# Mutating a minibinder against a bacterial thioesterase

The target was a bacterial thioesterase.

Target sequence: MNINDTCEFDYIVEDKDLASLLPLKDGDAFPTVLATYRMIALMEIAASRLMIPLLKEGELSVGVNVNVIHSAPTLAGATIKVKATFIQMEGKLFAFDVEIIDKTGSAGKGTHTRAIINNEKLLAVAKKKGL

Starting minibinder: QRYRERFTFSSKPALLRQIDLIKKVNKAAMKELAKKAKALLAKSADKARFRLELVEFEDGTKRAKVTDLNTGESVEVWYQ

Modelled complex:
């Protein structure tokens, strides 16, 4: 993977992506706009797509760090562009610039790091810890 | 509505790997795109950058397009 390799995709914000679905109990209340955690999930997907060609059998990428600003609201039905750009290696971590862009401009941006893991080994570690 | 996915690569091997990884696309179309892309890459400068663009139009037709960003030359396939 080379510096400034990019992945960008169009995404239509759906009802499932709205912050109004966050409540866990009565009294939790959030607006009917794209949730920040869903923005982060979309950013992770863009970065992960750049890593797919690097993965060996049984490997996946996982997120390690996220440092982003969600700077503008987006309604369900709006189209956004989701973009990741590979910037550098940080040890074994892949470092990305990530952004979402709507019709009015940037709606969120920042940095994200990902690692390559063996899926079977990762699950074994989690299972050994138990519930 | 129109769906678009776009990659930019500065590596010929990375571009070809991404073409090979496009799953659930018409197998014949992707084989033809890889053939056209190899011909384009044979002409390309050593440090050229490339764009792979995947588009689905409202009528359900799809296009996969590879562009040499240094020359503007491109190759494409259309499929369902």
């Amino acid at each position: 993977m080379n510096i400034n390799d990019t992945c960008e995709f169009d995404y239509i914000v759906e009802d499932k992506d709205l912050a109004s679905l966050l409540p866990l109990k009565d009294g939790d209340a959030f607006p009917t706009v794209l949730a920040t955690y869903r923005m982060i999930a979309l950013m992770e997907i863009a970065a992960s797509r750049l890593m797919i060609p690097l993965l060996k059998e049984g490997e996946l990428s996982v997120g390690v760090n996220v440092n982003v600003i969600h700077s503008a609201p987006t309604l369900a039905g709006a189209t956004i562009k989701v973009k990741a750009t590979f910037i550098q290696m940080e040890g074994k971590l892949f470092a990305f610039d990530v952004e979402i862009i709507d019709k009015t401009g940037s709606a969120g941006k920042g940095t994200h790091t990902r690692a390559i893991i063996n899926n079977e080994k990762l699950l074994a570690v989690a299972k050994k810890k138990g519930l | 509505q129109r769906y678009r996915e776009r990659f930019t690569f500065s590596s010929k091997p990375a571009l070809l790997r991404q073409i090979d990884l496009i799953k659930k696309v018409n197998k014949a179309a992707m084989k033809e795109l890889a053939k056209k892309a190899k011909a384009l890459l044979a002409k390309s400068a050593d440090k050229a950058r490339f764009r792979l663009e995947l588009v689905e139009f409202e009528d359900g037709t799809k296009r996969a397009k590879v562009t040499d960003l240094n020359t503007g030359e491109s190759v494409e396939v259309w499929y369902q």

All structures and effects on binding came from computed models of the complex, and none was measured.

## Step 1: Q1G and S11D

Let's begin with two loop mutations in the binder, Q1G and S11D. Q1 rested against target I12, while S11 only grazed target N2.

The pair ranked about level with the start, which remained the working design. G1 had no lasting contact, and D11 settled against target N2. Perhaps the changes offset each other, or perhaps neither mattered much.

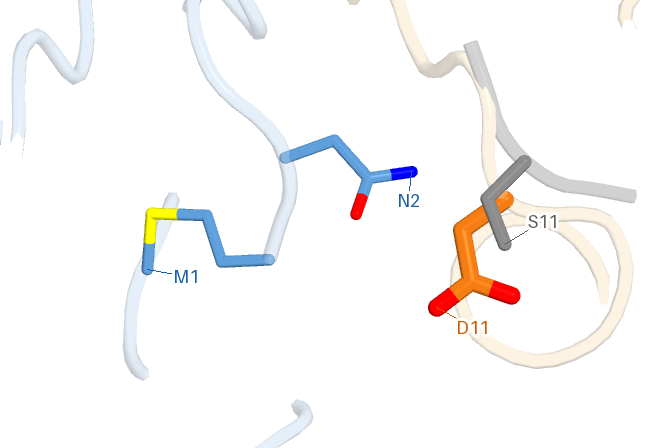
S11D beside target M1 and N2, with the old side chain gray, the new one orange and target residues blue. Only one of the repeated predictions is pictured each time, with dashes for its possible hydrogen bonds; the text follows the consensus of the predictions, so the two can differ.

## Step 2: R2M and F7N

R2M and F7N both fell in the binder's first strand. R2 had no regular partner on the target, and the F7 ring lay against target C7 and R49.

The result was a large predicted loss, and the binder could no longer be placed reliably. A small polar amide probably could not replace the ring's packing, although R2M may have contributed.

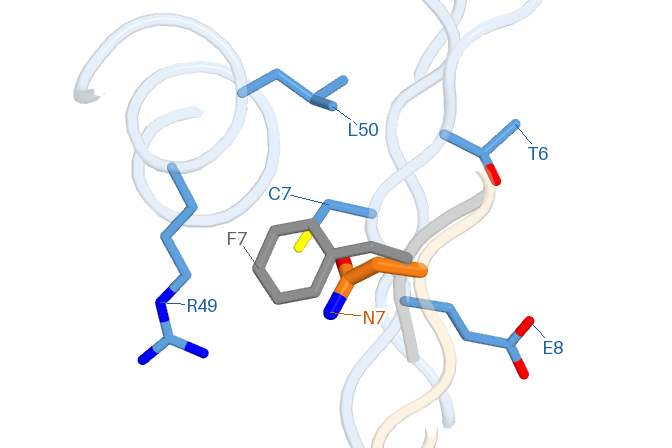
F7N laid onto the earlier pose, with target T6, C7, E8, R49 and L50.

## Step 3: E5Y and R6L

In the same strand came E5Y and R6L. E5 touched target F9 and R49, forming a salt bridge with the latter, while R6 paired backbone to backbone with target E8.

This variant ranked far lower and gave no trustworthy model of the complex. Leucine can make the same backbone bonds as arginine, so the bulky tyrosine was the likelier culprit, but this step could not separate them.

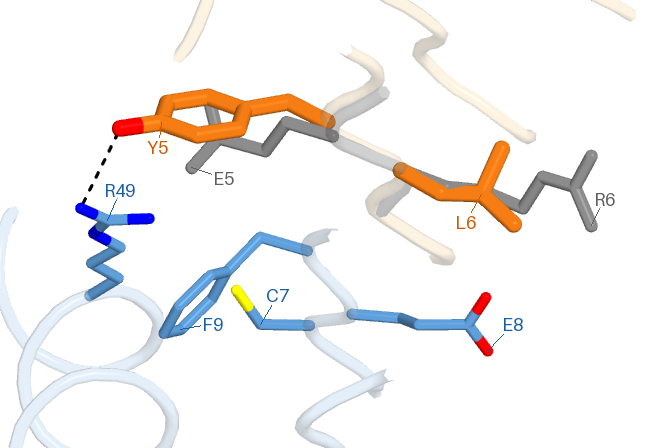
E5Y and R6L with target C7, E8, F9 and R49.

## Step 4: F7H and F9D

F7H and F9D exchanged two binder phenylalanines for polar residues. F7 sat against target C7 and R49, and binder F9 against target D5.

Together they were predicted to weaken binding severely, leaving no dependable pose to inspect. Both removed nonpolar surface, and an aspartate beside target D5 might also have been repelled.

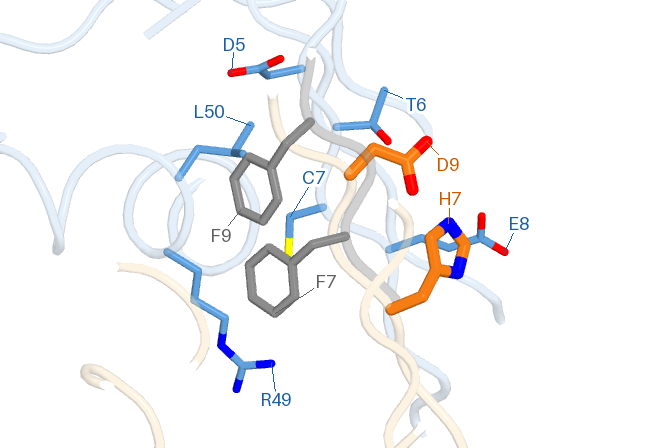
F7H and F9D laid onto the earlier pose, with target D5 through E8, R49 and L50.

## Step 5: A14M

Now to the binder's first helix. A14M lengthened a side chain that had made no consistent contact with the target.

It came out ahead in the prediction and became the working design. M14 reached target P53 and L54, and its flexible, nonpolar chain presumably covered a patch that alanine was too short to touch. Elsewhere, binder S10 gained hydrogen bonds to target N2, and binder Q18 met target P53.

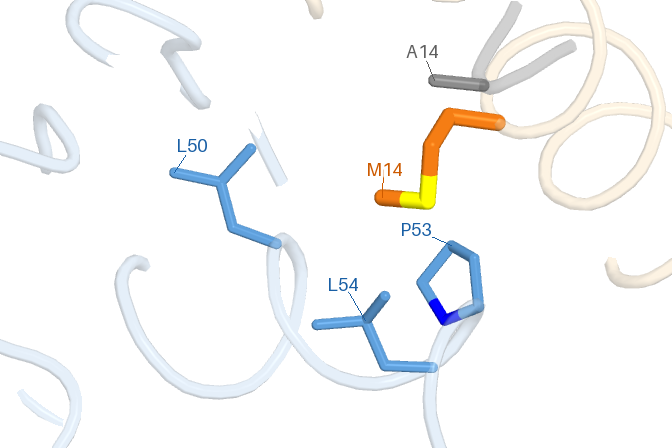
A14M with target L50, P53 and L54.

## Step 6: F7D and R49A

This step combined F7D with R49A. Keep the two arginines apart here: F7 leaned on target C7 and the target's R49, whereas the binder's own R49, in a loop, hydrogen-bonded to the backbone of target N4.

The variant fell far behind in the prediction, with no reliable placement on the target. As before, losing the F7 ring seemed the likely cause, though again it had not been changed alone.

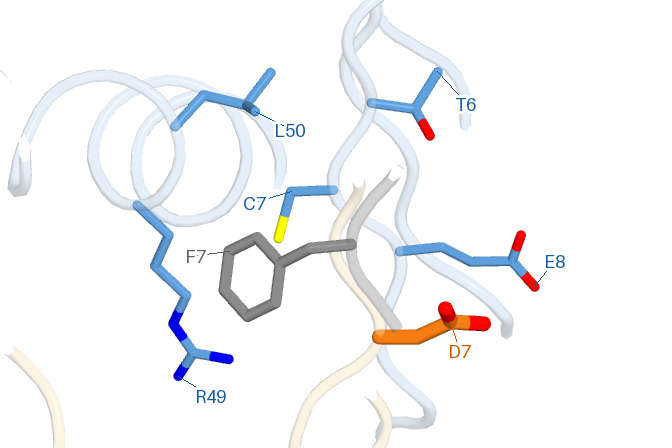
F7D laid onto the earlier pose, with target T6, C7, E8, R49 and L50.

## Step 7: E5Y and R17M

E5Y returned, this time with R17M in the helix. E5 lay against target F9 and formed its salt bridge with target R49. R17 touched target P53 and hydrogen-bonded to its backbone.

The pair was expected to reduce affinity sharply. Both new side chains kept the old packing partners but lost the polar bonds. Binder Y3 also lost its hydrogen bond to target R49, and binder Q18 left target P53. A ring at position 5 may have crowded the strand, though R17M could have shared the blame.

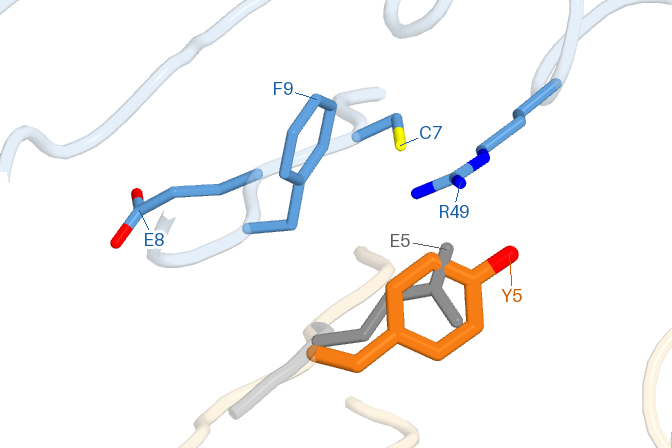
E5Y with target C7, E8, F9 and R49.

## Step 8: R4Y and S10R

Next were R4Y and S10R. In the strand, R4 paired with the backbone of target D10 and sat near the like charge of target K81. Loop residue S10 hydrogen-bonded to target N2 and D5.

This combination ranked lower. Y4 kept the backbone pairing and leaned on D10. R10 kept the D5 bond and added one to the backbone of target I3, but merely packed against N2, and binder R49 lost its bond to target N4. Disturbing these loop bonds may have outweighed any relief from charge repulsion.

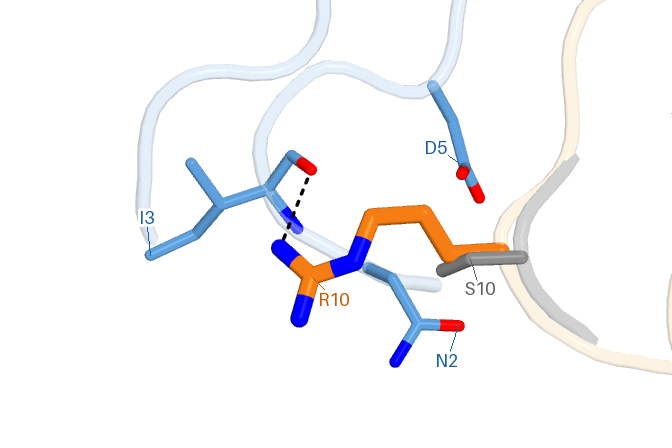
S10R with target N2, I3 and D5.

## Step 9: L21A and R51S

L21A and R51S shortened two side chains. Helix residue L21 rested on target I52 and P53, while R51, in the second strand, had no steady partner on the target.

They brought a predicted gain, and both entered the working design. A21 only brushed I52, and S51 stayed clear of the target. Binder T8 gained a backbone hydrogen bond to target T6, while binder S10 lost one to target N2. These contacts did not explain the improvement.

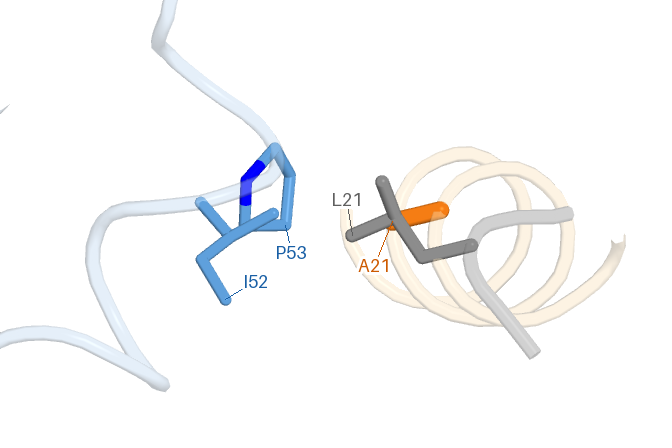
L21A with target I52 and P53.

## Step 10: E5W

E5W was tried alone, replacing the glutamate that touched target F9 and paired with the charge of target R49.

Binding was predicted to weaken greatly. W5 still touched both residues, but the salt bridge was gone, as was the bond from binder Y3 to target R49. Binder S10 regained its backbone bond to target N2. Alongside the tyrosine variants, this suggested that large rings fitted poorly here, without showing that the charge itself was needed.

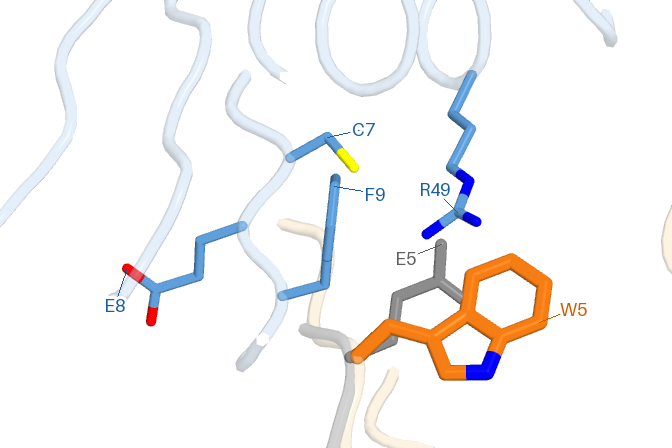
E5W with target C7, E8, F9 and R49.

## Step 11: Q18M and I22L

Back in the helix, Q18M came with I22L. Q18 touched target P53, and I22 had no persistent contact.

The pair was predicted to strengthen binding, and both mutations were carried forward. M18 covered target I52 as well as P53, while L22 remained out of contact. Binder F7 now reached target L50, and hydrogen bonds shifted around binder T8 and S10. Methionine plausibly suited this nonpolar patch better than an amide, although its effect was not isolated.

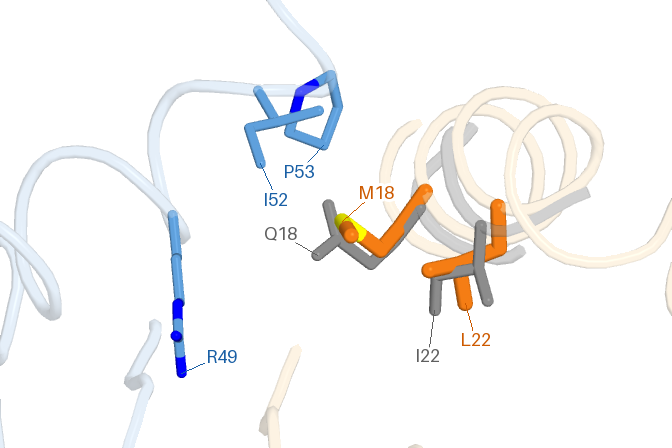
Q18M and I22L with target R49, I52 and P53.

## Step 12: S10N and S11T

S10N and S11T altered the loop after the first strand. S10 hydrogen-bonded to target N2 and D5, and S11 skimmed N2.

The prediction was essentially unchanged, so the working design stood. N10 bonded to target D5 and the backbone of target I3, while T11 took up bonding to N2. Binder R17 gained a bond to the backbone of target P53, but binder F9 left target L50. Apparently one set of contacts had replaced another of similar worth.

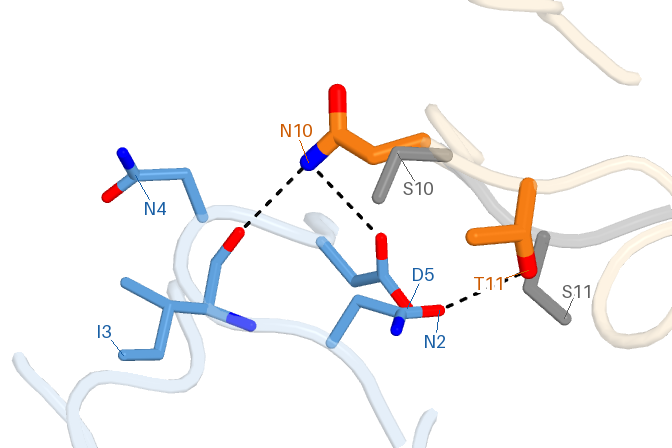
S10N and S11T with target N2, I3, N4 and D5.

## Step 13: M18R and R49K

Here M18R was paired with R49K. M18 lay across target I52 and P53, while the binder's R49 by now hardly reached target N4.

The variant came out behind in the prediction. R18 held on to P53 but not I52, and K49 had no stable contact. A charged side chain was probably a poorer cover for that nonpolar surface, though R49K could not be excluded.

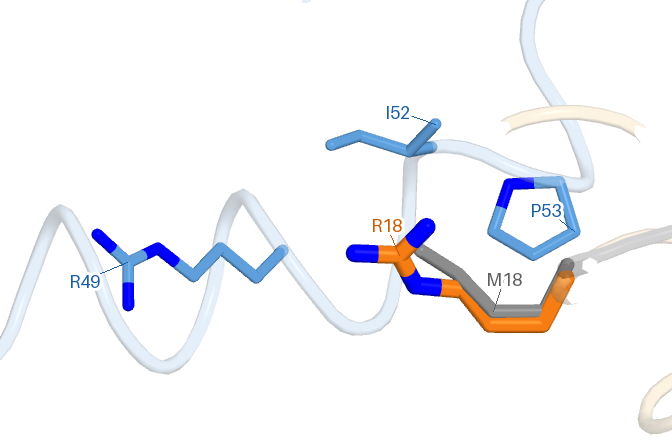
M18R with target R49, I52 and P53.

## Step 14: Y3W and R49Q

Y3W replaced a strand tyrosine that hydrogen-bonded to target R49, and R49Q replaced the binder arginine that grazed target N4.

There was no appreciable predicted gain or loss, and neither mutation was kept. Neither new residue held a contact, and among other shifts, binder R4 gained a salt bridge to target D10. The Y3 hydrogen bond therefore looked dispensable, or at least replaceable.

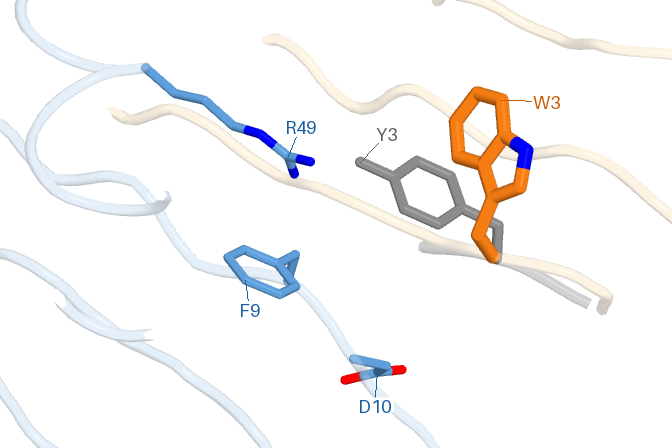
Y3W with target F9, D10 and R49.

## Step 15: E5L and R49T

What about leucine at position 5? E5L came with R49T. E5 had its packing against target F9 and its salt bridge to target R49, while binder R49 lightly touched target N4.

This variant ranked about the same, leaving the working design in place. L5 only brushed target C7, E8, F9 and R49, and T49 made no regular contact. Notice that the salt bridge vanished at no evident net cost, which pointed to bulk or shape as the trouble with the aromatic replacements.

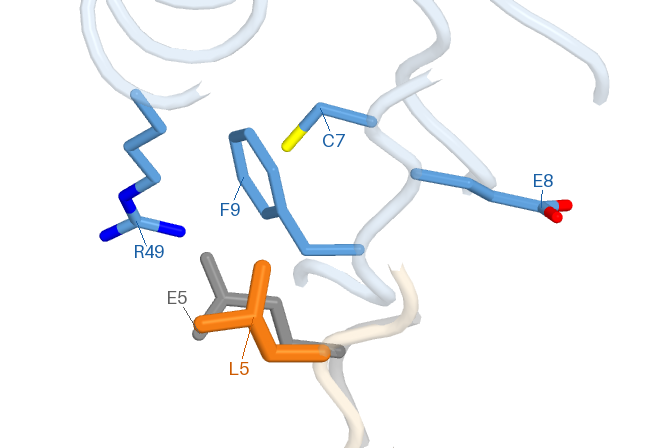
E5L with target C7, E8, F9 and R49.

## Step 16: M14F

M14F put a ring on the helix where methionine nestled against target M1, P53 and L54.

Expected affinity stayed about level, and methionine was retained. F14 touched the same residues, while binder R17 gained a bond to the backbone of target P53 and binder S10 lost its backbone bond to target N2. The patch seemed to accept either sizeable nonpolar side chain.

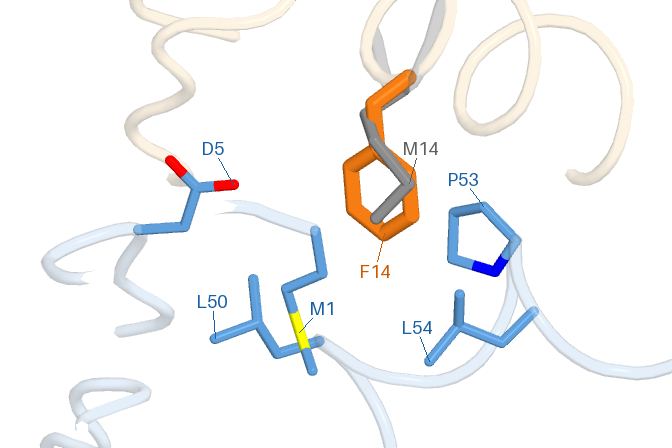
M14F with target M1, D5, L50, P53 and L54.

## Step 17: E5I and F7R

E5I and F7R changed neighbors on one face of the strand. E5 contacted target F9 and R49, and F7 sat among target C7, R49 and L50.

The predicted loss was large, and the binder adopted a different pose. I5 touched target C7, while R7 formed a salt bridge with target D5, touched target L50 and bonded to its backbone. These polar contacts apparently could not replace the ring, although E5I may also have played a part.

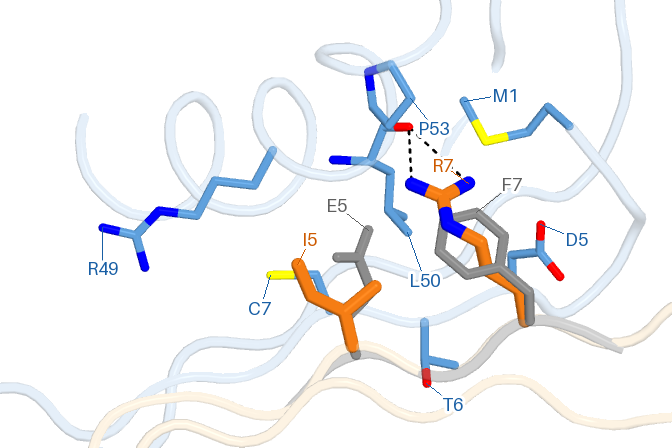
F7R and E5I, with the old binder laid onto the new pose, near target D5, C7, R49 and L50.

## Step 18: R6S and M18R

R6S was combined with M18R. R6 paired with the backbone of target E8, and M18 covered target I52 and P53.

These mutations were expected to reduce affinity. S6 preserved the backbone pairing, but R18 again reached only P53. Seeing the same loss with a different companion strengthened the case for a nonpolar residue at position 18.

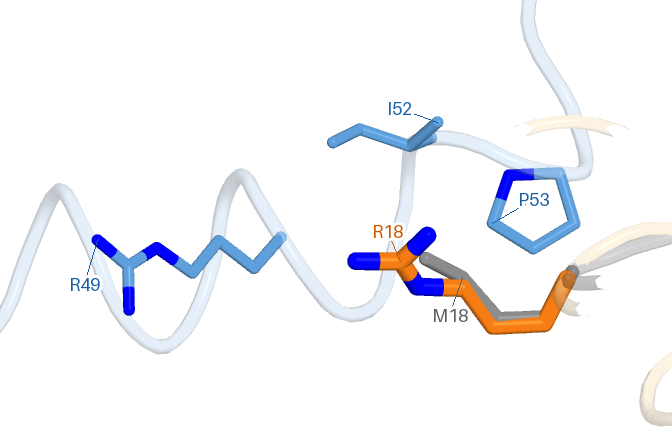
M18R beside target R49, I52 and P53.

## Step 19: R6I and M14R

R6I changed the strand residue paired with target E8, and M14R changed the helix residue resting on target M1, P53 and L54.

The variant ranked lower than the working design. I6 kept the backbone pairing, whereas R14 only skimmed target M1, N2, P53 and L54. Binder F7 and F9 both lost touch with target L50. A charge on this nonpolar patch probably loosened the nearby packing, though R6I was not tested alone.

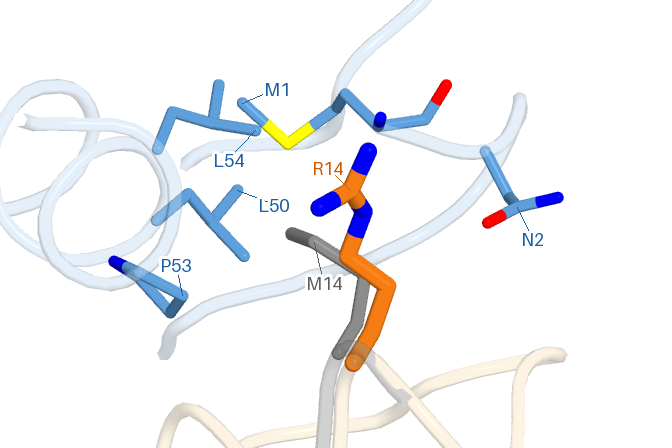
M14R with target M1, N2, L50, P53 and L54.

## The design with A14M, Q18M, L21A, I22L and R51S

The best design was the one from step 11, which carried these five mutations. It ranked far higher than the start, and its interface was predicted with confidence.

Final sequence: QRYRERFTFSSKPMLLRMIDALKKVNKAAMKELAKKAKALLAKSADKARFSLELVEFEDGTKRAKVTDLNTGESVEVWYQ

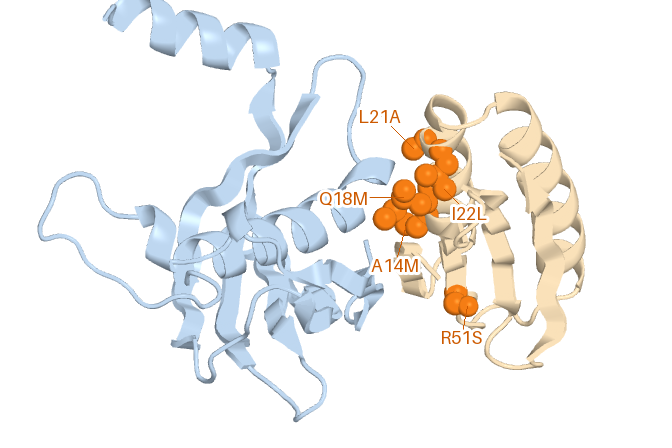
The whole final complex, with the target pale blue, the binder pale orange and side chains that differ from the start as orange spheres.

So what did this target want? The predictions favored a binder strand whose positions 4, 6 and 8 paired with the backbone of target D10, E8 and T6. They favored phenylalanine at binder position 7, against target C7, R49 and L50, with binder F9 packing nearby. Binder position 5 accepted glutamate or leucine, and small polar residues at 10 and 11 suited the target loop around N2 and D5.

On the binder's helix, they favored sizeable nonpolar side chains: methionine or phenylalanine at 14, over target M1, P53 and L54, and methionine at 18, over target I52 and P53. Alanine sufficed at 21.

The choices to avoid, as far as these mostly paired mutations could tell, were arginine at binder positions 14 and 18, large aromatic rings at 5, and polar or charged residues at 7, each of which came with a predicted loss every time it was tried.